# Editing a minibinder against a DUF2267 domain-containing protein

The target was a bacterial DUF2267 domain-containing protein.

Target sequence: MTQPQEIVHASRQFQDWLSALKTRAMFATHNQSFASMRSVMHRLRRYMNTDQVLAFADALPPLPRGLFIEGWRPCPALDLVSEQQLAREVYDDLTAHHSPPDTIVRDVLTIMAKQLDAHNAKIAGEQLPPVLQPLWPNSGQTA

Starting binder: SRARKRRIAREIRRKYERELAGLPPELRRQFEDILDEFLNEDDEDDDAEVIAIRIILRNGGGQLTIRFRDRRRR

Here is the predicted structure of the unmutated complex.
């Protein structure tokens, strides 16, 4: 069965995201990478207002966008005071299956920023809670 | 390859035999579940140089990390 080229590209792109995270975080499997990325995305969006969530999602390719929005309902943004607060929530999400590294939040943000083009990386980074913005690398841009 | 993954699994078990023998049964089971997932994943690009198996310590909120570097990436 022949798939549309855009579908093939989206699938390979998301696989590249998961593989890059797997390597960076030294996960044993892609499933650990997927579950960790999902947890970070779902915990992160709780600290963003509706406009920020939508703008962040719109900056993502189709498959990570779908993952980020899965099960989302608009609600008032919570206050995030540290990377460690978010990392703790991710750790708690995953306790029944595996433990992510202490650096999981910055690992996911780094992979996302590296995989996005410069324009979308800038837009996505601007939506992050202020305490996380320094973790978003500027290295996604080309002159 | 599955042969590479089986070799890595054997080396991890051998290298960390004492630590693994000292684990409570529930943590030992968590380790084995992770290792089984590793062995069964169908991954064409399985050439990672380093893998970590992180086991959750429930009461302390911390983790036990077994970090393995495969020096035979060929």

Structures and outcomes alike were computed, with nothing measured in a laboratory.

## D43L and I51Q

Versus the starting design, the D43L and I51Q variant was probably the weaker binder. The binder's loop residue D43 had grazed target K22 and H30, while I51, on the first strand, had grazed target M26 and F27. The variant could not be placed reliably, so lost charge and lost hydrophobic surface both remained possible causes.

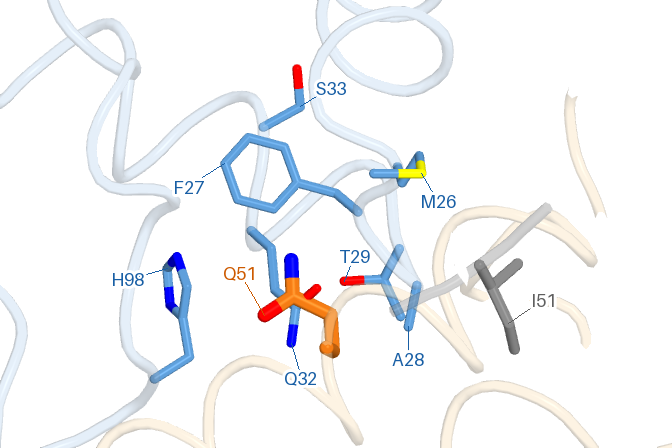
I51Q laid onto the earlier pose, with the old side chain gray, the new one orange, and target residues including M26, F27 and A28 blue. These views use one predicted model apiece and draw its polar contacts as dashes; the text follows the consensus of the predictions, so the two can differ.

## E44P

The E44P variant was compared with the running best, and its predicted binding was judged better. Neither residue at this loop position made lasting contact with the target, but the binder shifted. Its R54 gained a backbone-to-backbone hydrogen bond with target M26, I53 settled against target A28, and E37 traded target T29 and N31 for Q32. Proline restricts the backbone and may have favored this arrangement indirectly. E44P was carried forward.

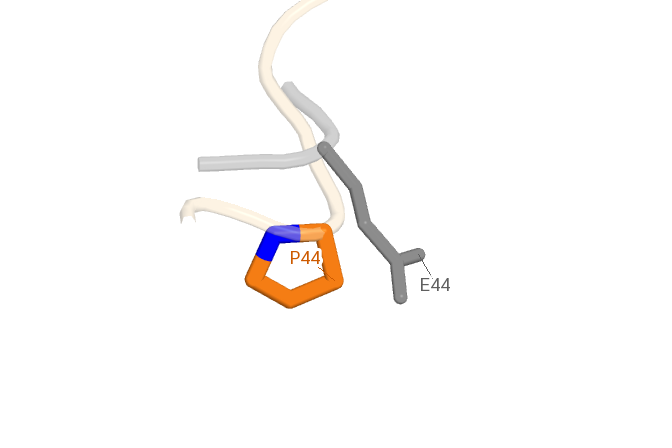
E44P, with no target residue near enough to draw.

## E37P, A52S and R54Y

Together, E37P, A52S and R54Y probably left the binder holding the target far less tightly. Binder E37 had hydrogen-bonded to target Q32, A52 had brushed target M26 and F27, and R54 had lain against M26. No dependable pose emerged. Proline may have distorted the second helix, but its effect could not be separated from those of the strand edits.

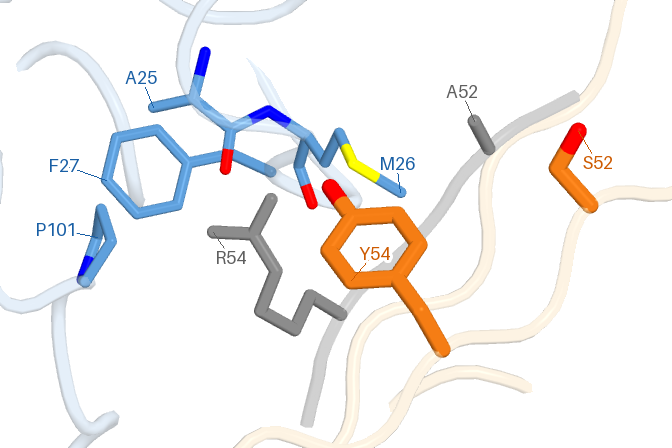
R54Y and A52S laid onto the earlier pose, beside target A25, M26, F27 and P101.

## D43S

Versus the running best, the D43S variant was predicted to be the weaker binder. Aspartate had rested against target H30, which serine hardly reached. The binder shifted, losing the contacts gained with E44P, and A52 replaced R54 as the backbone partner of target M26. In this setting, the aspartate may have helped hold the pose.

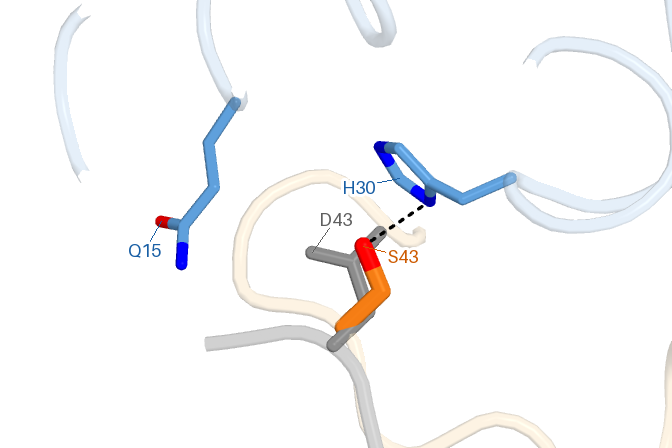
D43S with target Q15 and H30.

## E37A and R58Y

The E37A and R58Y variant was weighed against the running best, and its modelled binding was worse. Alanine could not keep the hydrogen bond from binder E37 to target Q32. On the first strand, tyrosine leaned on target T95, which arginine had only skimmed. That gain may have been too small to offset the lost polar contact, although neither edit was tested alone.

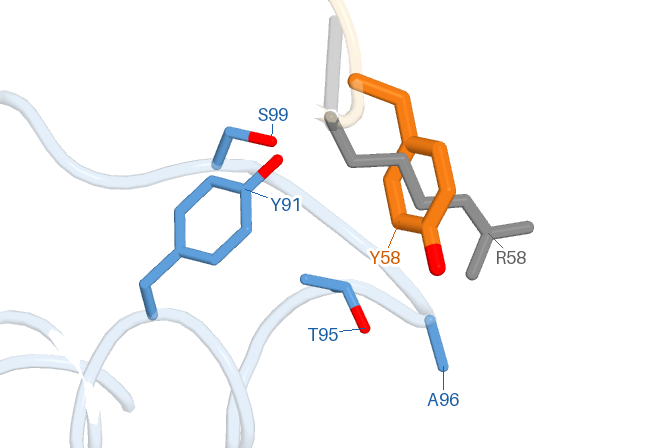
R58Y with target Y91, T95, A96 and S99.

## I53V and T65R

I53V and T65R probably left the binder attached less tightly. The shorter valine largely withdrew from target A28, while arginine on the second strand formed a salt bridge with target D102. Binder E37 also moved from target Q32 to T29, and binder Q30 bonded to the backbone of target T95. Lost hydrophobic packing may have outweighed the new polar contacts.

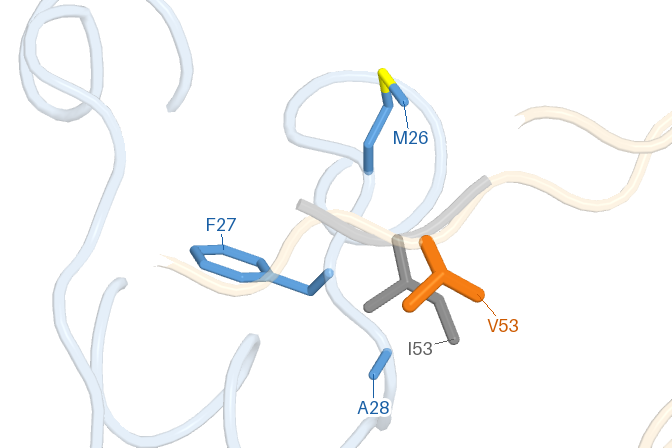
I53V with target M26, F27 and A28.

## K15Q

Versus the running best, the K15Q variant was probably an equally good binder. Neither side chain at this position in the first helix engaged the target consistently, which may explain why the charge mattered little. The edit was not kept.

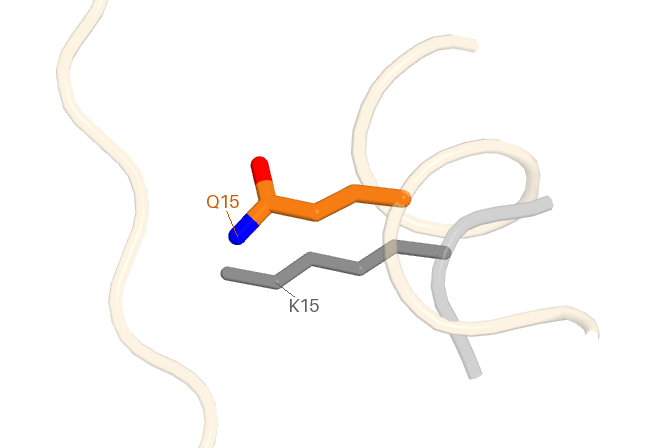
K15Q, with no target residue within drawing distance.

## D43N, R54M and L57S

The variant with D43N, R54M and L57S was set against the running best, and its predicted binding was far worse. Binder D43 had contacted target H30, and R54 had both packed and paired its backbone with target M26. L57 had no persistent target contact, though it may have supported the binder's own fold. Without a reliable pose, the cause stayed unresolved.

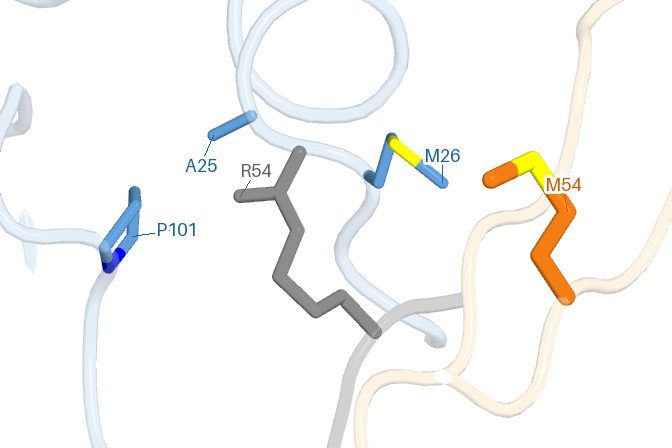
R54M laid onto the earlier pose, beside target A25, M26 and P101.

## A3E, E37D and R69G

A3E, E37D and R69G probably loosened the binder's hold. Positions 3 and 69, on the first helix and second strand, had no regular target partner before or after. At position 37, the shorter acid rested against target T29 in place of the hydrogen bond to target Q32. The pose shifted, bringing binder Q30 against target H97. These contacts did not single out a responsible edit.

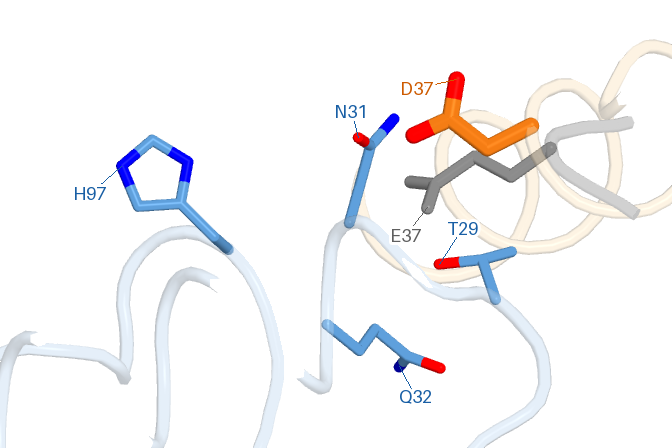
E37D with target T29, N31, Q32 and H97.

## N59A and R69E

Versus the running best, the N59A and R69E variant was probably the stronger binder. Alanine gave up a faint contact between the first strand and target Y91, and position 69 still had no lasting partner. Elsewhere, binder Q30 met target H97, and E37 exchanged its hydrogen bond to target Q32 for bonds to T29 and N31. The benefit appeared indirect, since the edited residues' own contacts did not explain it. Both edits were carried forward.

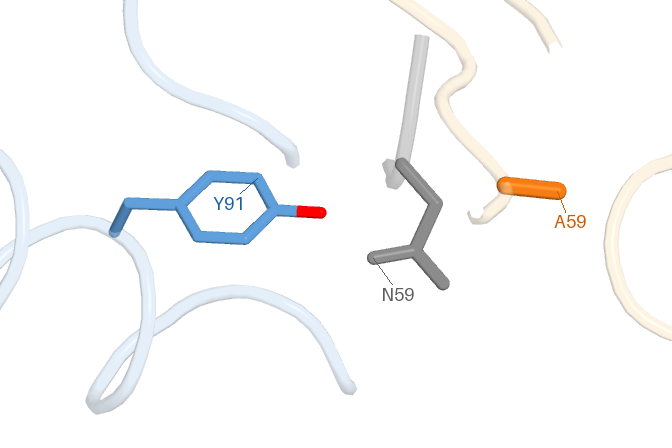
N59A with target Y91.

## D43S with N59A and R69E in place

The D43S variant was assessed against the new running best, and its computed binding was worse. Here aspartate had formed a salt bridge with target K22, whereas neutral serine only grazed target H30. The binder shifted, and although its D46 took over the bridge, R54 came near the like-charged K22 and lost its bonds to the backbone of target A25 and M26. Binder I53 also left target A28. Again, the edit seemed to unsettle the first strand.

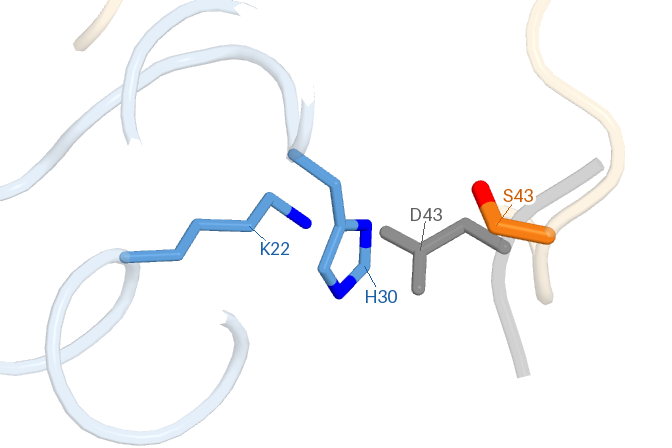
D43S with target K22 and H30.

## E37D, D43S and G60P

Together, E37D, D43S and G60P probably left the binder gripping the target more tightly. Binder D37 kept the hydrogen bonds to target T29 and N31, S43 lost the bridge to target K22, and loop position 60 remained without a stable contact. Meanwhile, binder D45 gained a hydrogen bond to target H30, and Q30 reached target H98.

D43S had fared worse alone, as had E37D in other company, so their effects apparently depended on context. Proline may have stiffened its loop helpfully, but no variant isolated it. All three edits were carried forward.

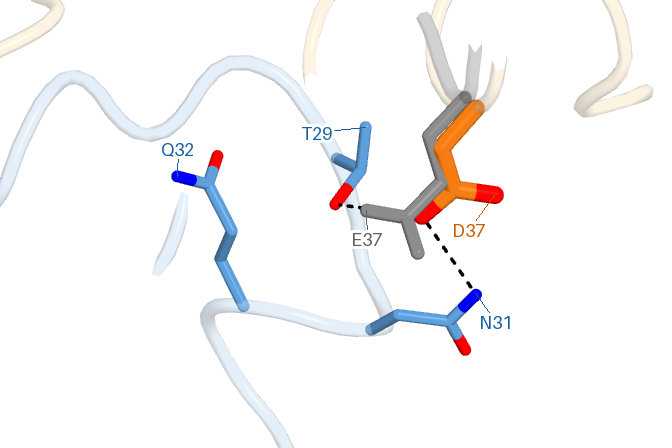
E37D with target T29, N31 and Q32.

## I56Q

Versus the running best, the I56Q variant was predicted to be a far weaker binder. Isoleucine on the first strand had lain against target S99 and P101. Glutamine hydrogen-bonded to S99 and the backbone of target P100 but no longer covered P101, and binder Q30 lost its hold on target T95, H97 and H98. A nonpolar side chain apparently suited the proline-rich patch better, even though the polar one found partners.

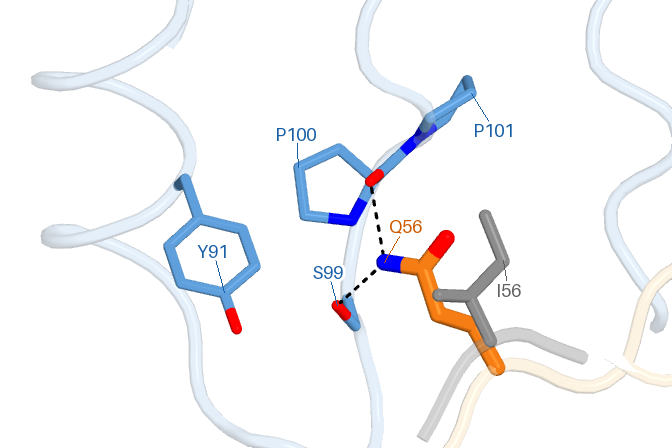
I56Q with target Y91, S99, P100 and P101.

## I34L, A52V and I56R

The I34L, A52V and I56R variant was compared with the running best, and its expected binding was far worse. Binder I34, on the second helix, and A52 had made only glancing contacts, whereas I56 had sat against target S99 and P101. A poor fit for charged arginine would agree with the I56Q result, but with several edits and no trustworthy pose this remained conjecture.

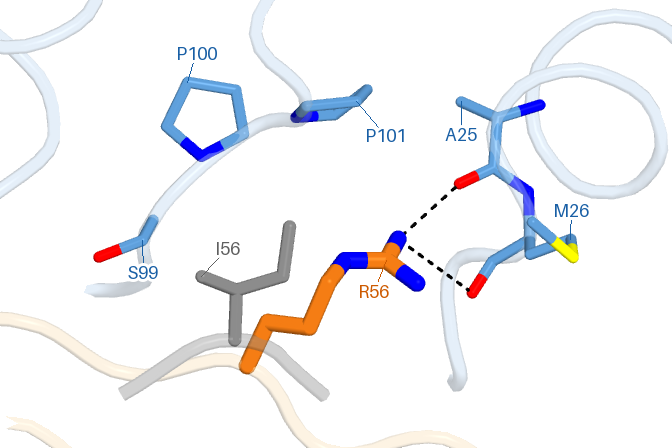
I56R with target A25, M26, S99, P100 and P101.

## Q30R and I34M

Q30R and I34M probably left the binder attached much less tightly. On the second helix, arginine kept glutamine's bond to the backbone of target T95 and also bonded its side chain, but packed against target T95 and A96 instead of H97 and H98. Methionine pressed against target Q32, while binder D37 lost its bonds to target T29 and N31. The longer side chains may have disturbed the seating of the helix.

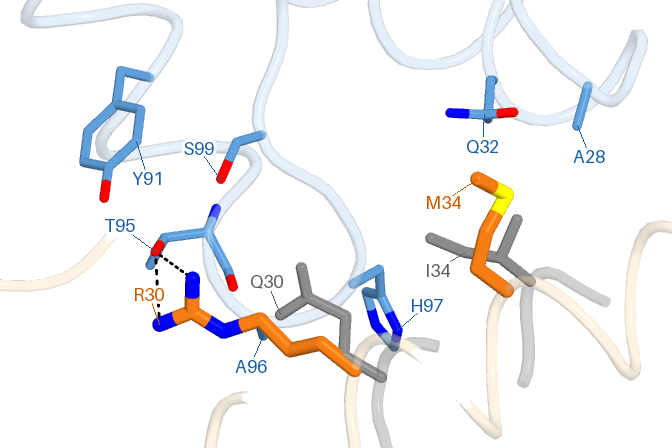
Q30R and I34M with target residues including Q32, T95, A96 and H97.

## R72A

Versus the running best, the R72A variant was predicted to bind about equally well. This loop position near the binder's C terminus had no sustained target contact with either side chain. Binder Q30 slipped off target H98 at little apparent cost. The edit was not kept.

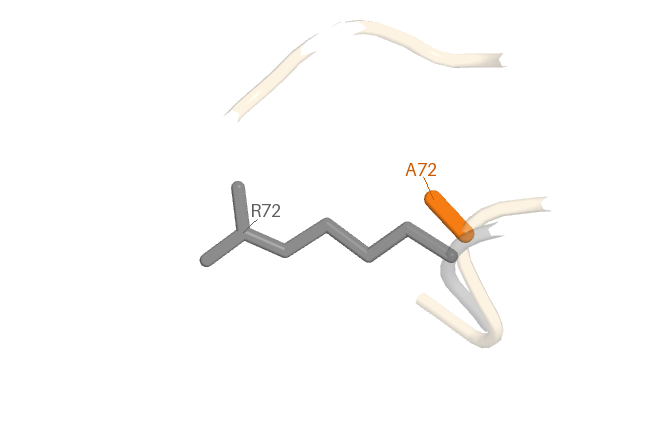
R72A, with no target residue close enough to show.

## Q30D and A52V

The Q30D and A52V variant was judged against the running best, and its predicted binding was far worse. Aspartate lost the hydrogen bond to the backbone of target T95 and only skimmed target A96 and H97. Valine gained packing against target M26, as binder R58 did against target S99. Aspartate's shorter reach and lack of a side-chain hydrogen-bond donor offered a plausible cause, but A52V, seen only in much poorer variants, could have contributed.

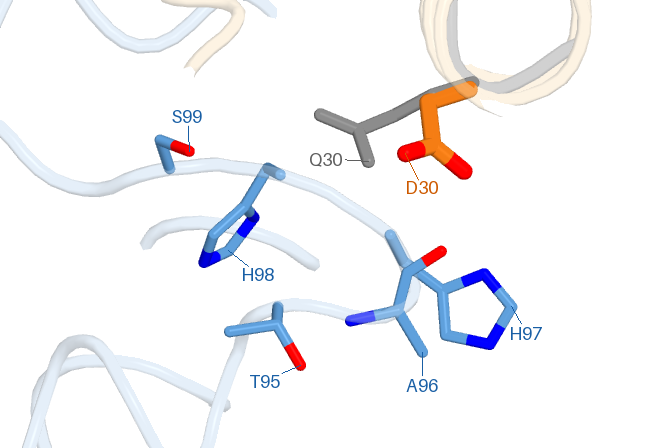
Q30D with target T95, A96, H97, H98 and S99.

## The design with E37D, D43S, E44P, N59A, G60P and R69E

The overall best design carried these six edits. It was predicted to bind far better than the start, and its interface was modelled with confidence.

Final binder: SRARKRRIAREIRRKYERELAGLPPELRRQFEDILDDFLNEDSPDDDAEVIAIRIILRAPGGQLTIRFEDRRRR

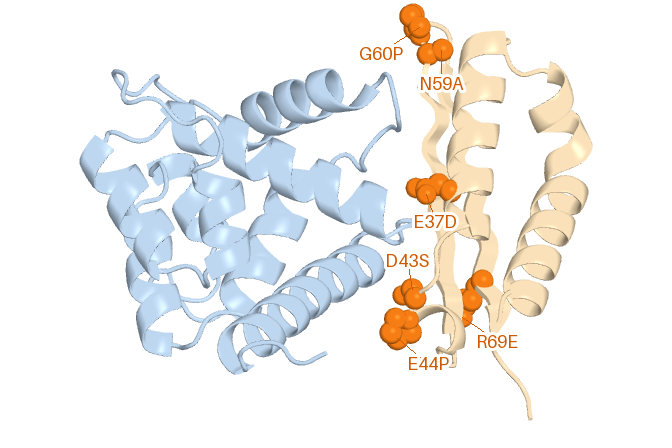
The final complex, with the target pale blue, the binder pale orange and the side chains that differ from the start as orange spheres.

## What the predictions favored

On the binder's first strand, the predictions favored isoleucine at position 56 against target S99 and P101, where glutamine alone was very costly. They also favored I53 against target A28, and R54 lying on target M26 and bonding to the backbone of A25 and M26, although those positions were edited only in combinations. Binder R58 met target Y91 and formed a salt bridge with D102.

On the second helix, they favored glutamine at position 30, reaching target T95, H97 and H98, and an acid at position 37 accepting hydrogen bonds from target T29 and N31. Aromatic F38 covered target A28. In the following binder loop, acidic E41 engaged target T29 and H30, and D45 engaged target K22 and H30, though F38, E41 and D45 were never edited. Proline at position 44 helped without a steady contact of its own.

The predictions argued against polar or charged residues at binder position 56 and against D43S on its own. Less directly, they disfavored arginine or aspartate at 30, proline or alanine at 37, a smaller side chain at 53, and replacement of R54. New hydrogen bonds or salt bridges often failed to compensate when established packing was lost.